# Reading a nanobody interface, one mutant at a time

The surface at stake is a patch of strands flanked by loops on a DUF317 domain-containing protein from *Kitasatospora*. The binder is a nanobody, which covers the patch with its three CDR loops and a little of its framework.

Target: MPQAKMDVFPEPAITEGVHVTVAITAPTVPGLTPGGPISNRQWLLGPGSPYAISSFLAEHNWSWVLDPHGRLHAASPDTTVYLGYCPDDHDTDTWTIAVTGTSCDRGWSATFDRDTPVELAIDFLAAMYARPNR

Starting nanobody: QVQLVESGGGLVQPGGRLRLSCAASGFTSEPLIIQWYRQSPGTERELVAAIWKYGDFTDYGDSVKGRFTISRDNAKTTVYLEMNSLKPEDTATYYCSAEADYRRYWGRGTQVTVSS

This is the structural model for those sequences.
Amino acid sequence: MPQAKMDVFPEPAITEGVHVTVAITAPTVPGLTPGGPISNRQWLLGPGSPYAISSFLAEHNWSWVLDPHGRLHAASPDTTVYLGYCPDDHDTDTWTIAVTGTSCDRGWSATFDRDTPVELAIDFLAAMYARPNR
Amino acid sequence: QVQLVESGGGLVQPGGRLRLSCAASGFTSEPLIIQWYRQSPGTERELVAAIWKYGDFTDYGDSVKGRFTISRDNAKTTVYLEMNSLKPEDTATYYCSAEADYRRYWGRGTQVTVSS
Repeated sequence: MPQAKMDVFPEPAITEGVHVTVAITAPTVPGLTPGGPISNRQWLLGPGSPYAISSFLAEHNWSWVLDPHGRLHAASPDTTVYLGYCPDDHDTDTWTIAVTGTSCDRGWSATFDRDTPVELAIDFLAAMYARPNR
Repeated sequence: QVQLVESGGGLVQPGGRLRLSCAASGFTSEPLIIQWYRQSPGTERELVAAIWKYGDFTDYGDSVKGRFTISRDNAKTTVYLEMNSLKPEDTATYYCSAEADYRRYWGRGTQVTVSS
């Protein structure tokens, strides 16, 4: 096995974008209007820095390899979730998330296009550590 | 019908080596993941090694890292487990498992015994 933990990417520098959150959070929401516009659409329309996913992988101790073509393959420590990022494959989706099943329940997968913001891929994976009451 | 058939088990001395094979047939699509598990009497099944269809990405249980290697043939019909530097603690029934078409399949297992 390659020494995936020895190849940890630098932690990305995260700059809060153009928004100043203090004024927005303090006065705003006795009557929050559902379904309002998605603000600041600029970030939604590009991938950002896709290898920023490395902060999530390091935080949660995922195994990973990066091949010479820039393809990233990763799996959760218990090998139940796969994450792939394949930037130069025009015939396949750039992000792949696959979840294995159990003896009782089927697995599933999700894919995201090349231009999906890395932040949404990170948030999608991070949500898997939530445990809703079912 | 889907089948996973393990072979290559046997009796071996400590420090020895074995190669296990898992012949996969009857799948309509490439399995998402193929794994080796092992189980000794009175214990839970333990993940040994895994190979994902994506890029043949592999992973290993902590107890076998550096000693075992999972791989598969170019036709992707047989998955191998190369087992080196075998220890008595590696004695177990080894099972091949695969997830394909969102279903989990298991082989019948092959016995590995590491003993003087």

Residues are numbered sequentially along each chain, not by an antibody scheme. On the target, the strands offer S63, W64, V65, H73, A74, A75 and Y82, a mix of greasy and polar surface. The loops add T79 and the stretch from T100 to W108, where R106 carries a positive charge. In the starting nanobody, CDR2 covers most of the strands, while CDR3 faces the second loop.

Every structure and every outcome here is a model's computed opinion of the interface, not a laboratory measurement. Each mutant is compared with the template, the best design so far, and its substitutions carry forward only if it is predicted to beat that template.

## 1. F57Y with Y102K

Q: The template is the starting nanobody. F57, in CDR2, packs against target S63, W64, V65, H73, A74, A75 and Y82. Y102, in CDR3, packs against R106, G107 and W108. Assume F57Y and Y102K are introduced. Is binding to the target predicted to drop?

A: No, it is predicted to stay about level, and the template is unchanged. Y57 hydrogen-bonds to S63 and to the backbone of S63 and W64, but packs only on V65, H73 and A74. K102 still packs on R106 and G107, yet sets a second positive charge near R106. New polar contacts may offset the lost packing, though the pair cannot be separated.

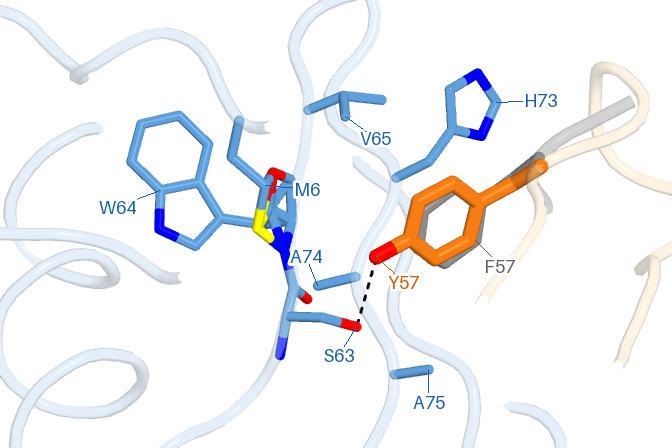
Close-up of F57Y, with the old side chain in gray, the new one in orange and target residues, including S63, W64 and H73, in blue. Each close-up shows one of several predicted models, with close polar atoms joined by dashes; the text follows the consensus of the predictions, so the two can differ.

## 2. Y54R with F57W and D59S

Q: Three CDR2 positions change in the same template. Y54 packs on target Y82 and T96, F57 covers the broad strand patch, and D59 hydrogen-bonds to S63. What are Y54R, F57W and D59S likely to do to binding?

A: Likely diminish it, and by a large margin, so the template stays. The model cannot settle on a reliable placement for this mutant, so there are no new contacts to read. Nothing here shows which substitution does the damage.

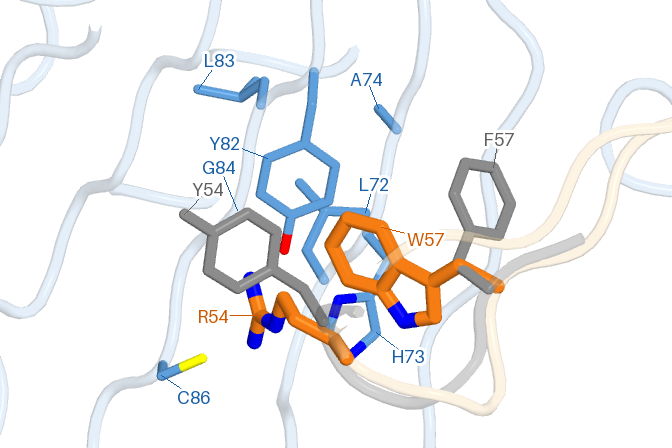
Close-up of F57W and Y54R laid onto the earlier design's pose, near target H73, A74 and Y82.

## 3. F57W

Q: Now one of those substitutions stands alone. F57 still lies against S63, W64, V65, H73, A74, A75 and Y82. Does F57W reduce the binder's affinity for the target?

A: Yes, predicted affinity seems to decrease greatly, and the template stays. Again the placement is unreliable. Tryptophan is larger than phenylalanine, so a likely reason is that this spot has no room for the extra bulk. F57W alone is enough for a large predicted loss, which leaves the effects of Y54R and D59S unknown.

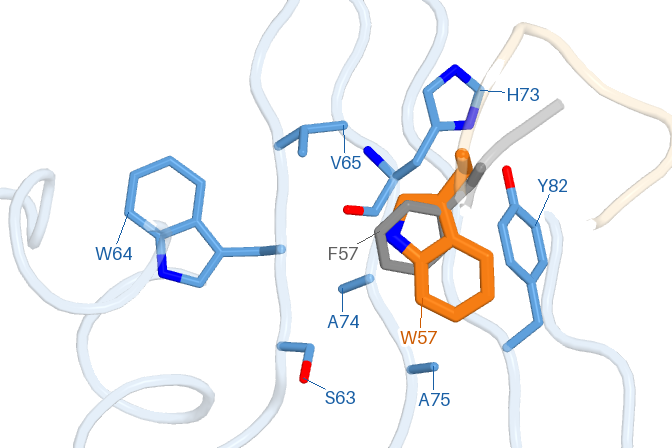
Close-up of F57W laid onto the earlier design's pose, near target S63, W64, V65, H73 and Y82.

## 4. Y54W with F57Y

Q: The template still has Y54 on target Y82 and T96, and F57 on the strand patch. Determine whether binding rises after Y54W and F57Y.

A: No, it is predicted to fall, plainly though not drastically. The template stays. The modelled pose is too uncertain to yield contacts. Because F57Y also sits in the level mutant with Y102K, suspicion leans toward the larger side chain at 54, but no mutant tests Y54W by itself.

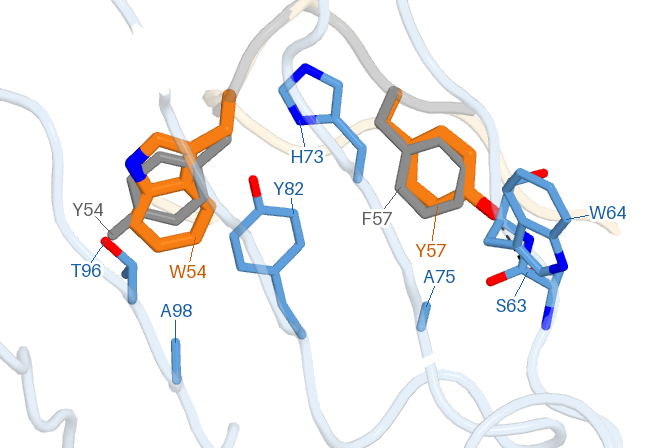
Close-up of F57Y and Y54W, near target S63, W64, H73, Y82 and T96.

## 5. Q35V with G55T and T58W

Q: In the template, Q35 of CDR1 hydrogen-bonds to target T79. In CDR2, G55 only grazes H73, and T58 has no lasting contact. Can I order Q35V, G55T and T58W without worrying about losing binding?

A: No, binding likely drops, by a moderate amount, and the template stays. V35 makes no steady contact, T55 packs on H73, and W58 still finds nothing to hold. W52 also loses its packing on V81. Valine's side chain cannot hydrogen-bond, so the lost link to T79 is a plausible contributor, not a proven one.

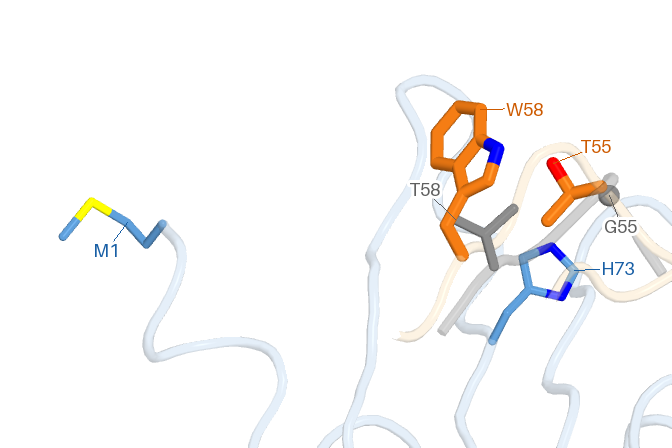
Close-up of G55T and T58W, near target M1 and H73.

## 6. R103Y

Q: R103, in CDR3 of the template, sits close to target R106, positive charge near positive charge. Might the R103Y variant be expected to bind the target more poorly?

A: No; it should bind better, according to the model, and this mutant becomes the template. Y103 packs on C104, D105 and R106. Nearby, the backbone of binder R104 gains hydrogen bonds to T102 and S103, and that of Y102 gains one to G107, while Y102 gives up W108. Since this is a single substitution, the predicted gain belongs to it. Swapping a like-charge clash for aromatic packing is the likely reason.

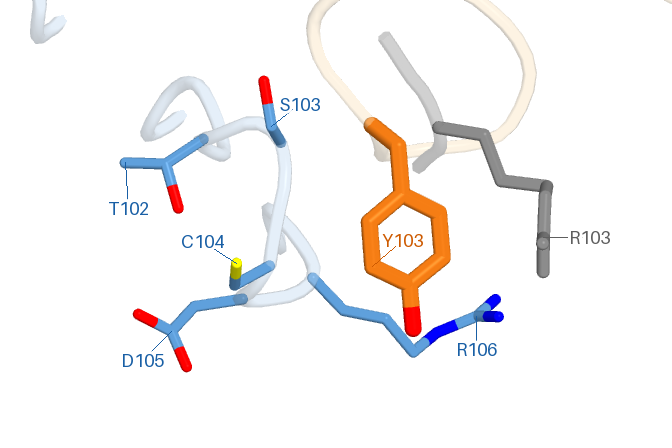
Close-up of R103Y, near target T102, S103, C104, D105 and R106.

## 7. G55L with E99D

Q: The template now carries Y103. Its G55 lightly touches target H73. Its E99, in CDR3, packs on T100 and hydrogen-bonds to the backbone of G101. Assume G55L and E99D are introduced. Is binding to the target predicted to drop?

A: Yes, it is predicted to drop a long way, and the template stays. L55 packs on V65. D99 keeps T100 but loses the hydrogen bond to G101, perhaps because aspartate is shorter than glutamate. Elsewhere, L32 leaves A98 and T100, and L47 leaves T79, while I33 picks up T79 and Y54 picks up H73. The two substitutions cannot be told apart.

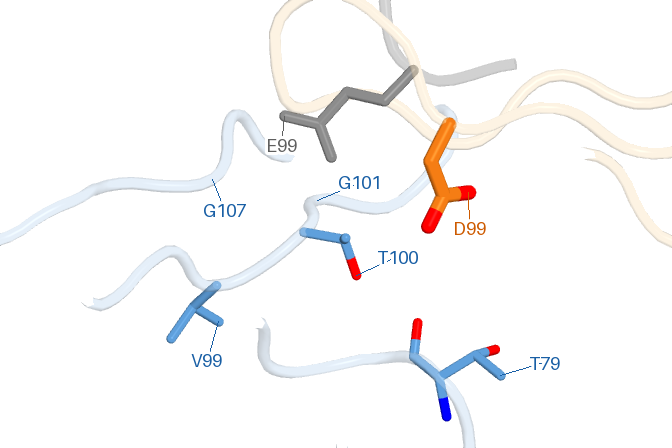
Close-up of E99D, near target T79, T100, G101 and G107.

## 8. Y54F

Q: Y54 in the template packs on target Y82 and T96. Phenylalanine keeps the ring and drops the hydroxyl. What's Y54F likely to do to binding?

A: Likely nothing much; the two rank about the same, and the template stays. F54 packs on the same Y82 and T96. The ring probably does the work here, with the hydroxyl adding little.

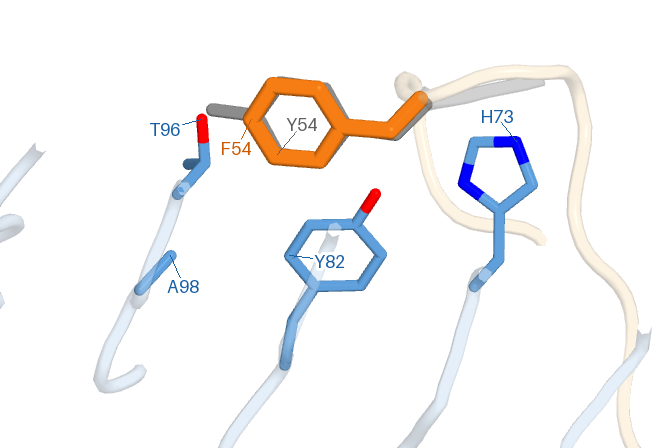
Close-up of Y54F, near target H73, Y82, T96 and A98.

## 9. L32V with G55I and Y103F

Q: In the template, L32 of CDR1 packs on target A98 and T100, G55 grazes H73, and Y103 packs on C104, D105 and R106. Do L32V, G55I and Y103F reduce the binder's affinity for the target?

A: Yes, predicted affinity seems to decrease greatly, and the template stays. The model gives no dependable pose, so contacts cannot explain the loss. L32V trims a side chain, G55I adds one, and Y103F removes a hydroxyl; any of them could matter.

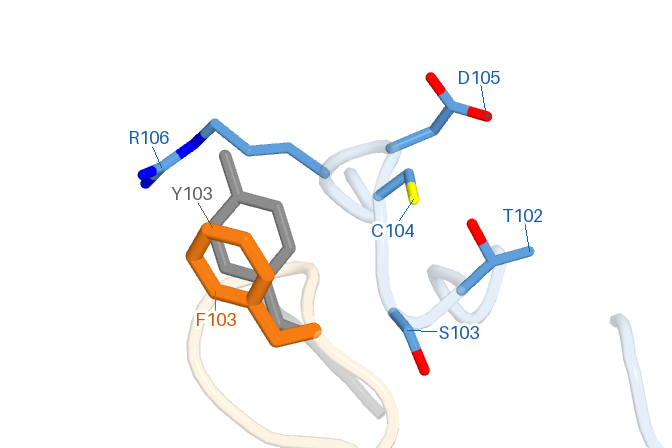
Close-up of Y103F laid onto the earlier design's pose, near target T102, C104, D105 and R106.

## 10. A50F with F57L

Q: A50, in CDR2 of the template, just grazes target T79. F57 covers S63, W64, V65, H73, A74, A75 and Y82. Determine whether binding rises after A50F and F57L.

A: Yes, it is predicted to rise, and this mutant becomes the template. F50 packs on T79, and L57 keeps all of the old patch except Y82. I33 gains T79, Y54 gains H73, and D59 now packs on S63, while L32 and L47 lose their contacts. Leucine is smaller than phenylalanine yet still greasy, which may suit the patch, but the gain belongs to the pair.

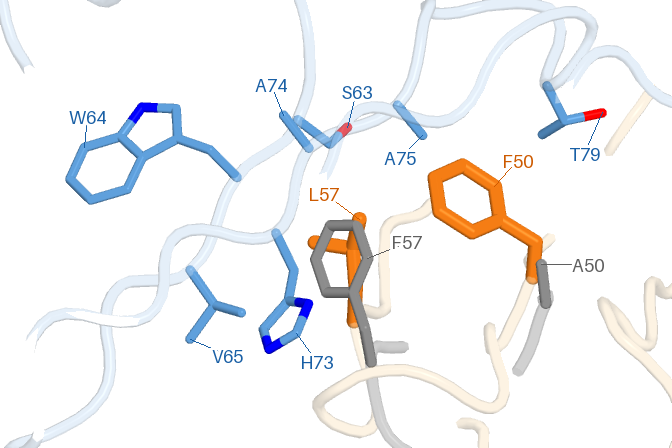
Close-up of F57L and A50F, near target S63, W64, V65, H73 and T79.

## 11. G55N

Q: The template now carries F50, L57 and Y103. Its G55 lightly touches target V65 and H73. Can I order G55N without worrying about losing binding?

A: No, binding likely drops sharply, and the template stays. N55 actually packs on H73, so the contacts alone don't account for the size of the loss. Glycine has no side chain, and one possibility is that position 55 tolerates little added bulk.

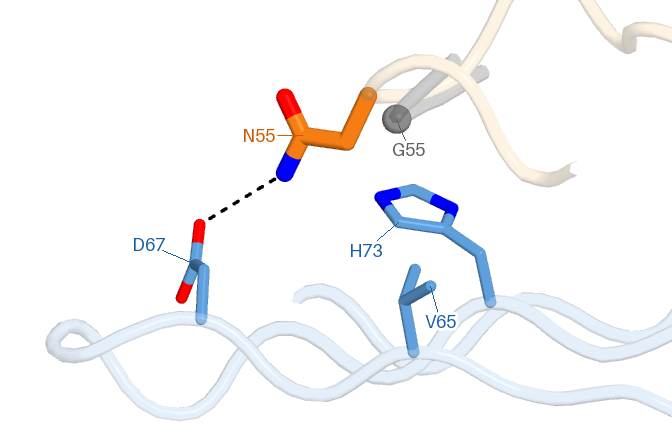
Close-up of G55N, near target V65, D67 and H73.

## 12. Y54E with Y102F

Q: In the template, Y54 packs on target H73 and Y82. Y102 packs on R106 and G107, and its backbone hydrogen-bonds with that of G107. Might the Y54E, Y102F variant be expected to bind the target more poorly?

A: Yes, much poorer binding is expected, and the template stays. No trustworthy pose emerges. Y54E replaces an aromatic ring with a negative charge, a poor match for packing on Y82, so it is the likelier culprit; Y102F is not cleared, however.

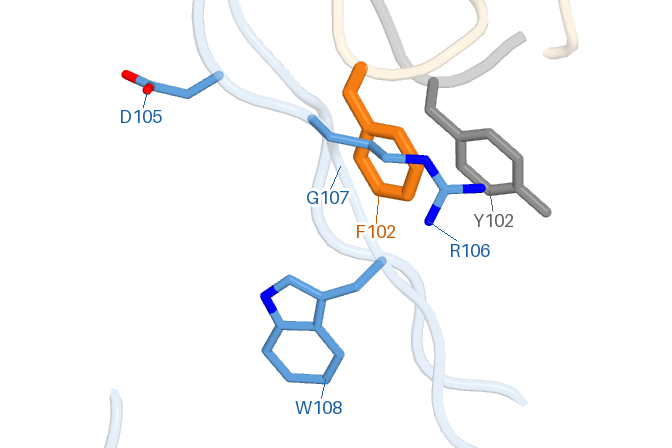
Close-up of Y102F laid onto the earlier design's pose, near target D105, R106, G107 and W108.

## 13. I34V with Y54F and E99Y

Q: I34, in CDR1 of the template, has no steady target contact. Y54 packs on target H73 and Y82. E99 packs on T100 and hydrogen-bonds to the backbone of G101. Assume I34V, Y54F and E99Y are introduced. Is binding to the target predicted to drop?

A: No, it is predicted to stay about level, and the template stays. V34 remains out of contact, and F54 keeps H73 and Y82. Y99 packs on T100, G101 and G107, and that wider packing may make up for the lost hydrogen bond.

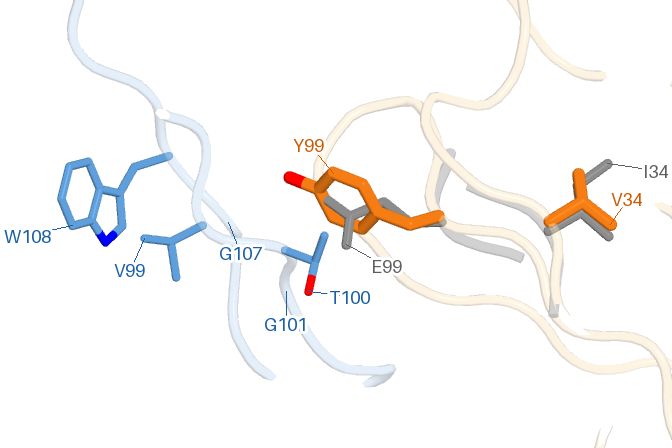
Close-up of E99Y and I34V, near target T100, G101, G107 and W108.

## 14. W52F with L57F and E99Y

Q: W52, in CDR2 of the template, packs on target A75, T79, Y82 and T100. L57 lies on S63, W64, V65, H73, A74 and A75, and E99 holds T100 and G101. What are W52F, L57F and E99Y likely to do to binding?

A: Likely diminish it, by a moderate amount, and the template stays. F57 keeps every contact of L57, and Y99 packs on T100 and G101. F52 keeps only A75 and Y82. The smaller ring's loss of T79 and T100 is a reasonable explanation, though three substitutions came together.

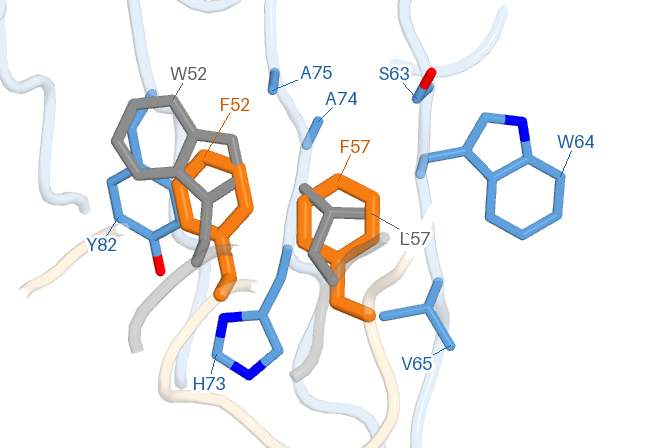
Close-up of L57F and W52F, near target S63, W64, H73, A75 and Y82.

## 15. F50A with Y54F

Q: In the template, F50 packs on target T79, and Y54 packs on H73 and Y82. Do F50A and Y54F reduce the binder's affinity for the target?

A: No, predicted affinity seems about steady, and the template stays. A50 only brushes T79, while F54 keeps both of its partners. D59 shifts its packing from S63 to T79, and R104 gains a hydrogen bond to the backbone of G101. Those changes may compensate for the smaller side chain at 50.

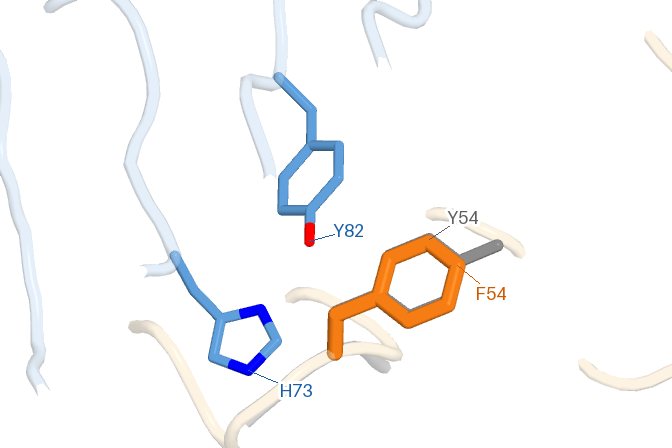
Close-up of Y54F, near target H73 and Y82.

## 16. Y102T with Y103P

Q: Two neighboring CDR3 tyrosines change. In the template, Y102 packs on target R106 and G107 and shares a backbone hydrogen bond with G107. Y103 packs on C104, D105 and R106. Determine whether binding rises after Y102T and Y103P.

A: No, it is predicted to fall steeply, and the template stays. The model offers no reliable pose. Both aromatic rings are gone, which probably strips packing from the R106 loop, but the share of each is unknown.

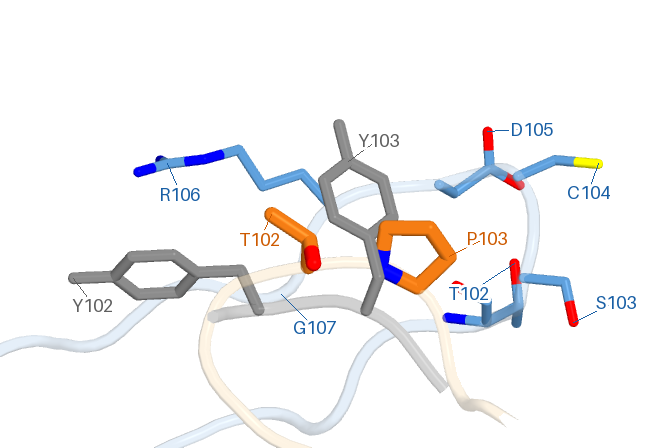
Close-up of Y103P and Y102T laid onto the earlier design's pose, near target C104, D105, R106 and G107.

## 17. I33V with F50A and E99Y

Q: In the template, I33 of CDR1 and F50 both pack on target T79, while E99 packs on T100 and hydrogen-bonds to the backbone of G101. Can I order I33V, F50A and E99Y without worrying about losing binding?

A: Yes, binding should improve, by the model's estimate, and this mutant becomes the template. V33 merely touches T100, but A50 packs on T79, and Y99 packs on T100, G101 and G107. L32 gains Y82, L47 gains T79, and Q35 gains a hydrogen bond to the backbone of T79. W52 loses T100 and L57 loses A75. The added contacts around T79 and G107 plausibly outweigh those losses, but the credit is shared.

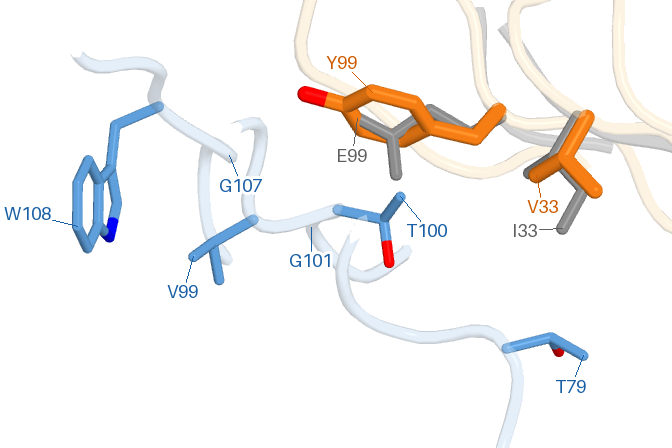
Close-up of E99Y and I33V, near target T79, T100, G101 and G107.

## 18. W52I

Q: The template now carries V33, A50, L57, Y99 and Y103. Its W52 packs on target A75, T79 and Y82. Might the W52I variant be expected to bind the target more poorly?

A: Yes, much poorer binding is expected, and the template stays. No dependable pose remains. Isoleucine is greasy but smaller and not aromatic, so it probably cannot replace tryptophan's broad packing.

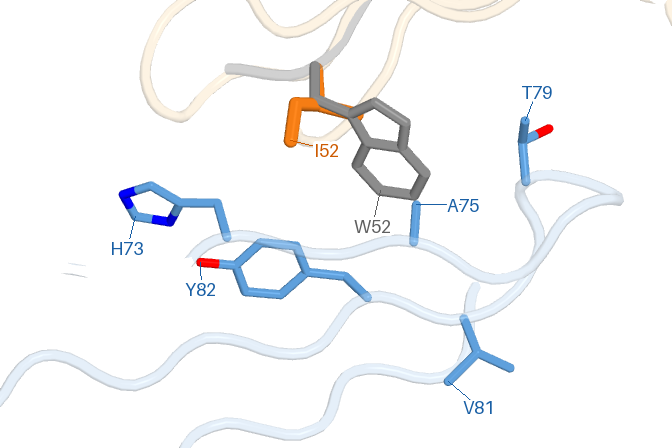
Close-up of W52I laid onto the earlier design's pose, near target A75, T79, V81 and Y82.

## The design that comes out ahead

The overall best is the mutant that brought in I33V, F50A and E99Y. Relative to the starting nanobody it carries I33V, F57L, E99Y and R103Y, with position 50 back to alanine, and it is predicted to bind far better.

Final nanobody: QVQLVESGGGLVQPGGRLRLSCAASGFTSEPLVIQWYRQSPGTERELVAAIWKYGDLTDYGDSVKGRFTISRDNAKTTVYLEMNSLKPEDTATYYCSAYADYYRYWGRGTQVTVSS

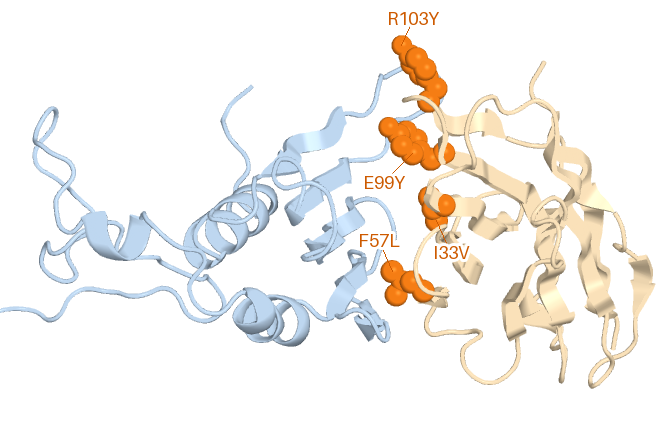
The whole final complex, with the target in pale blue, the binder in pale orange and the side chains that differ from the start as orange spheres.

## What this target wants from a binder

The predictions favor a CDR2 that packs closely on the strands. Position 52 wants tryptophan, on A75, T79 and Y82: isoleucine alone is heavily penalized, and phenylalanine appears in a weaker trio. Position 54 wants an aromatic ring for Y82, with tyrosine and phenylalanine interchangeable. Position 57 wants a greasy side chain of moderate size; leucine is in the best design, and tryptophan should be avoided. Position 55 is best left as glycine, since asparagine alone costs a great deal and every larger residue tried there sits in a losing mutant.

In CDR3, the predictions favor tyrosine at 103 and advise against arginine there, next to R106. Tyrosine at 102 is the safe choice, though lysine passes in one level pair. Tyrosine at 99 packs well on T100 and G101, but its benefit depends on its companions. Around T79, glutamine at 35 supplies a useful hydrogen bond, and alanine at 50 suffices.

Above all, be cautious with bulk in the middle of CDR2 and with lost aromatic rings. Where substitutions were only tried together, treat the lesson as a lead to test singly.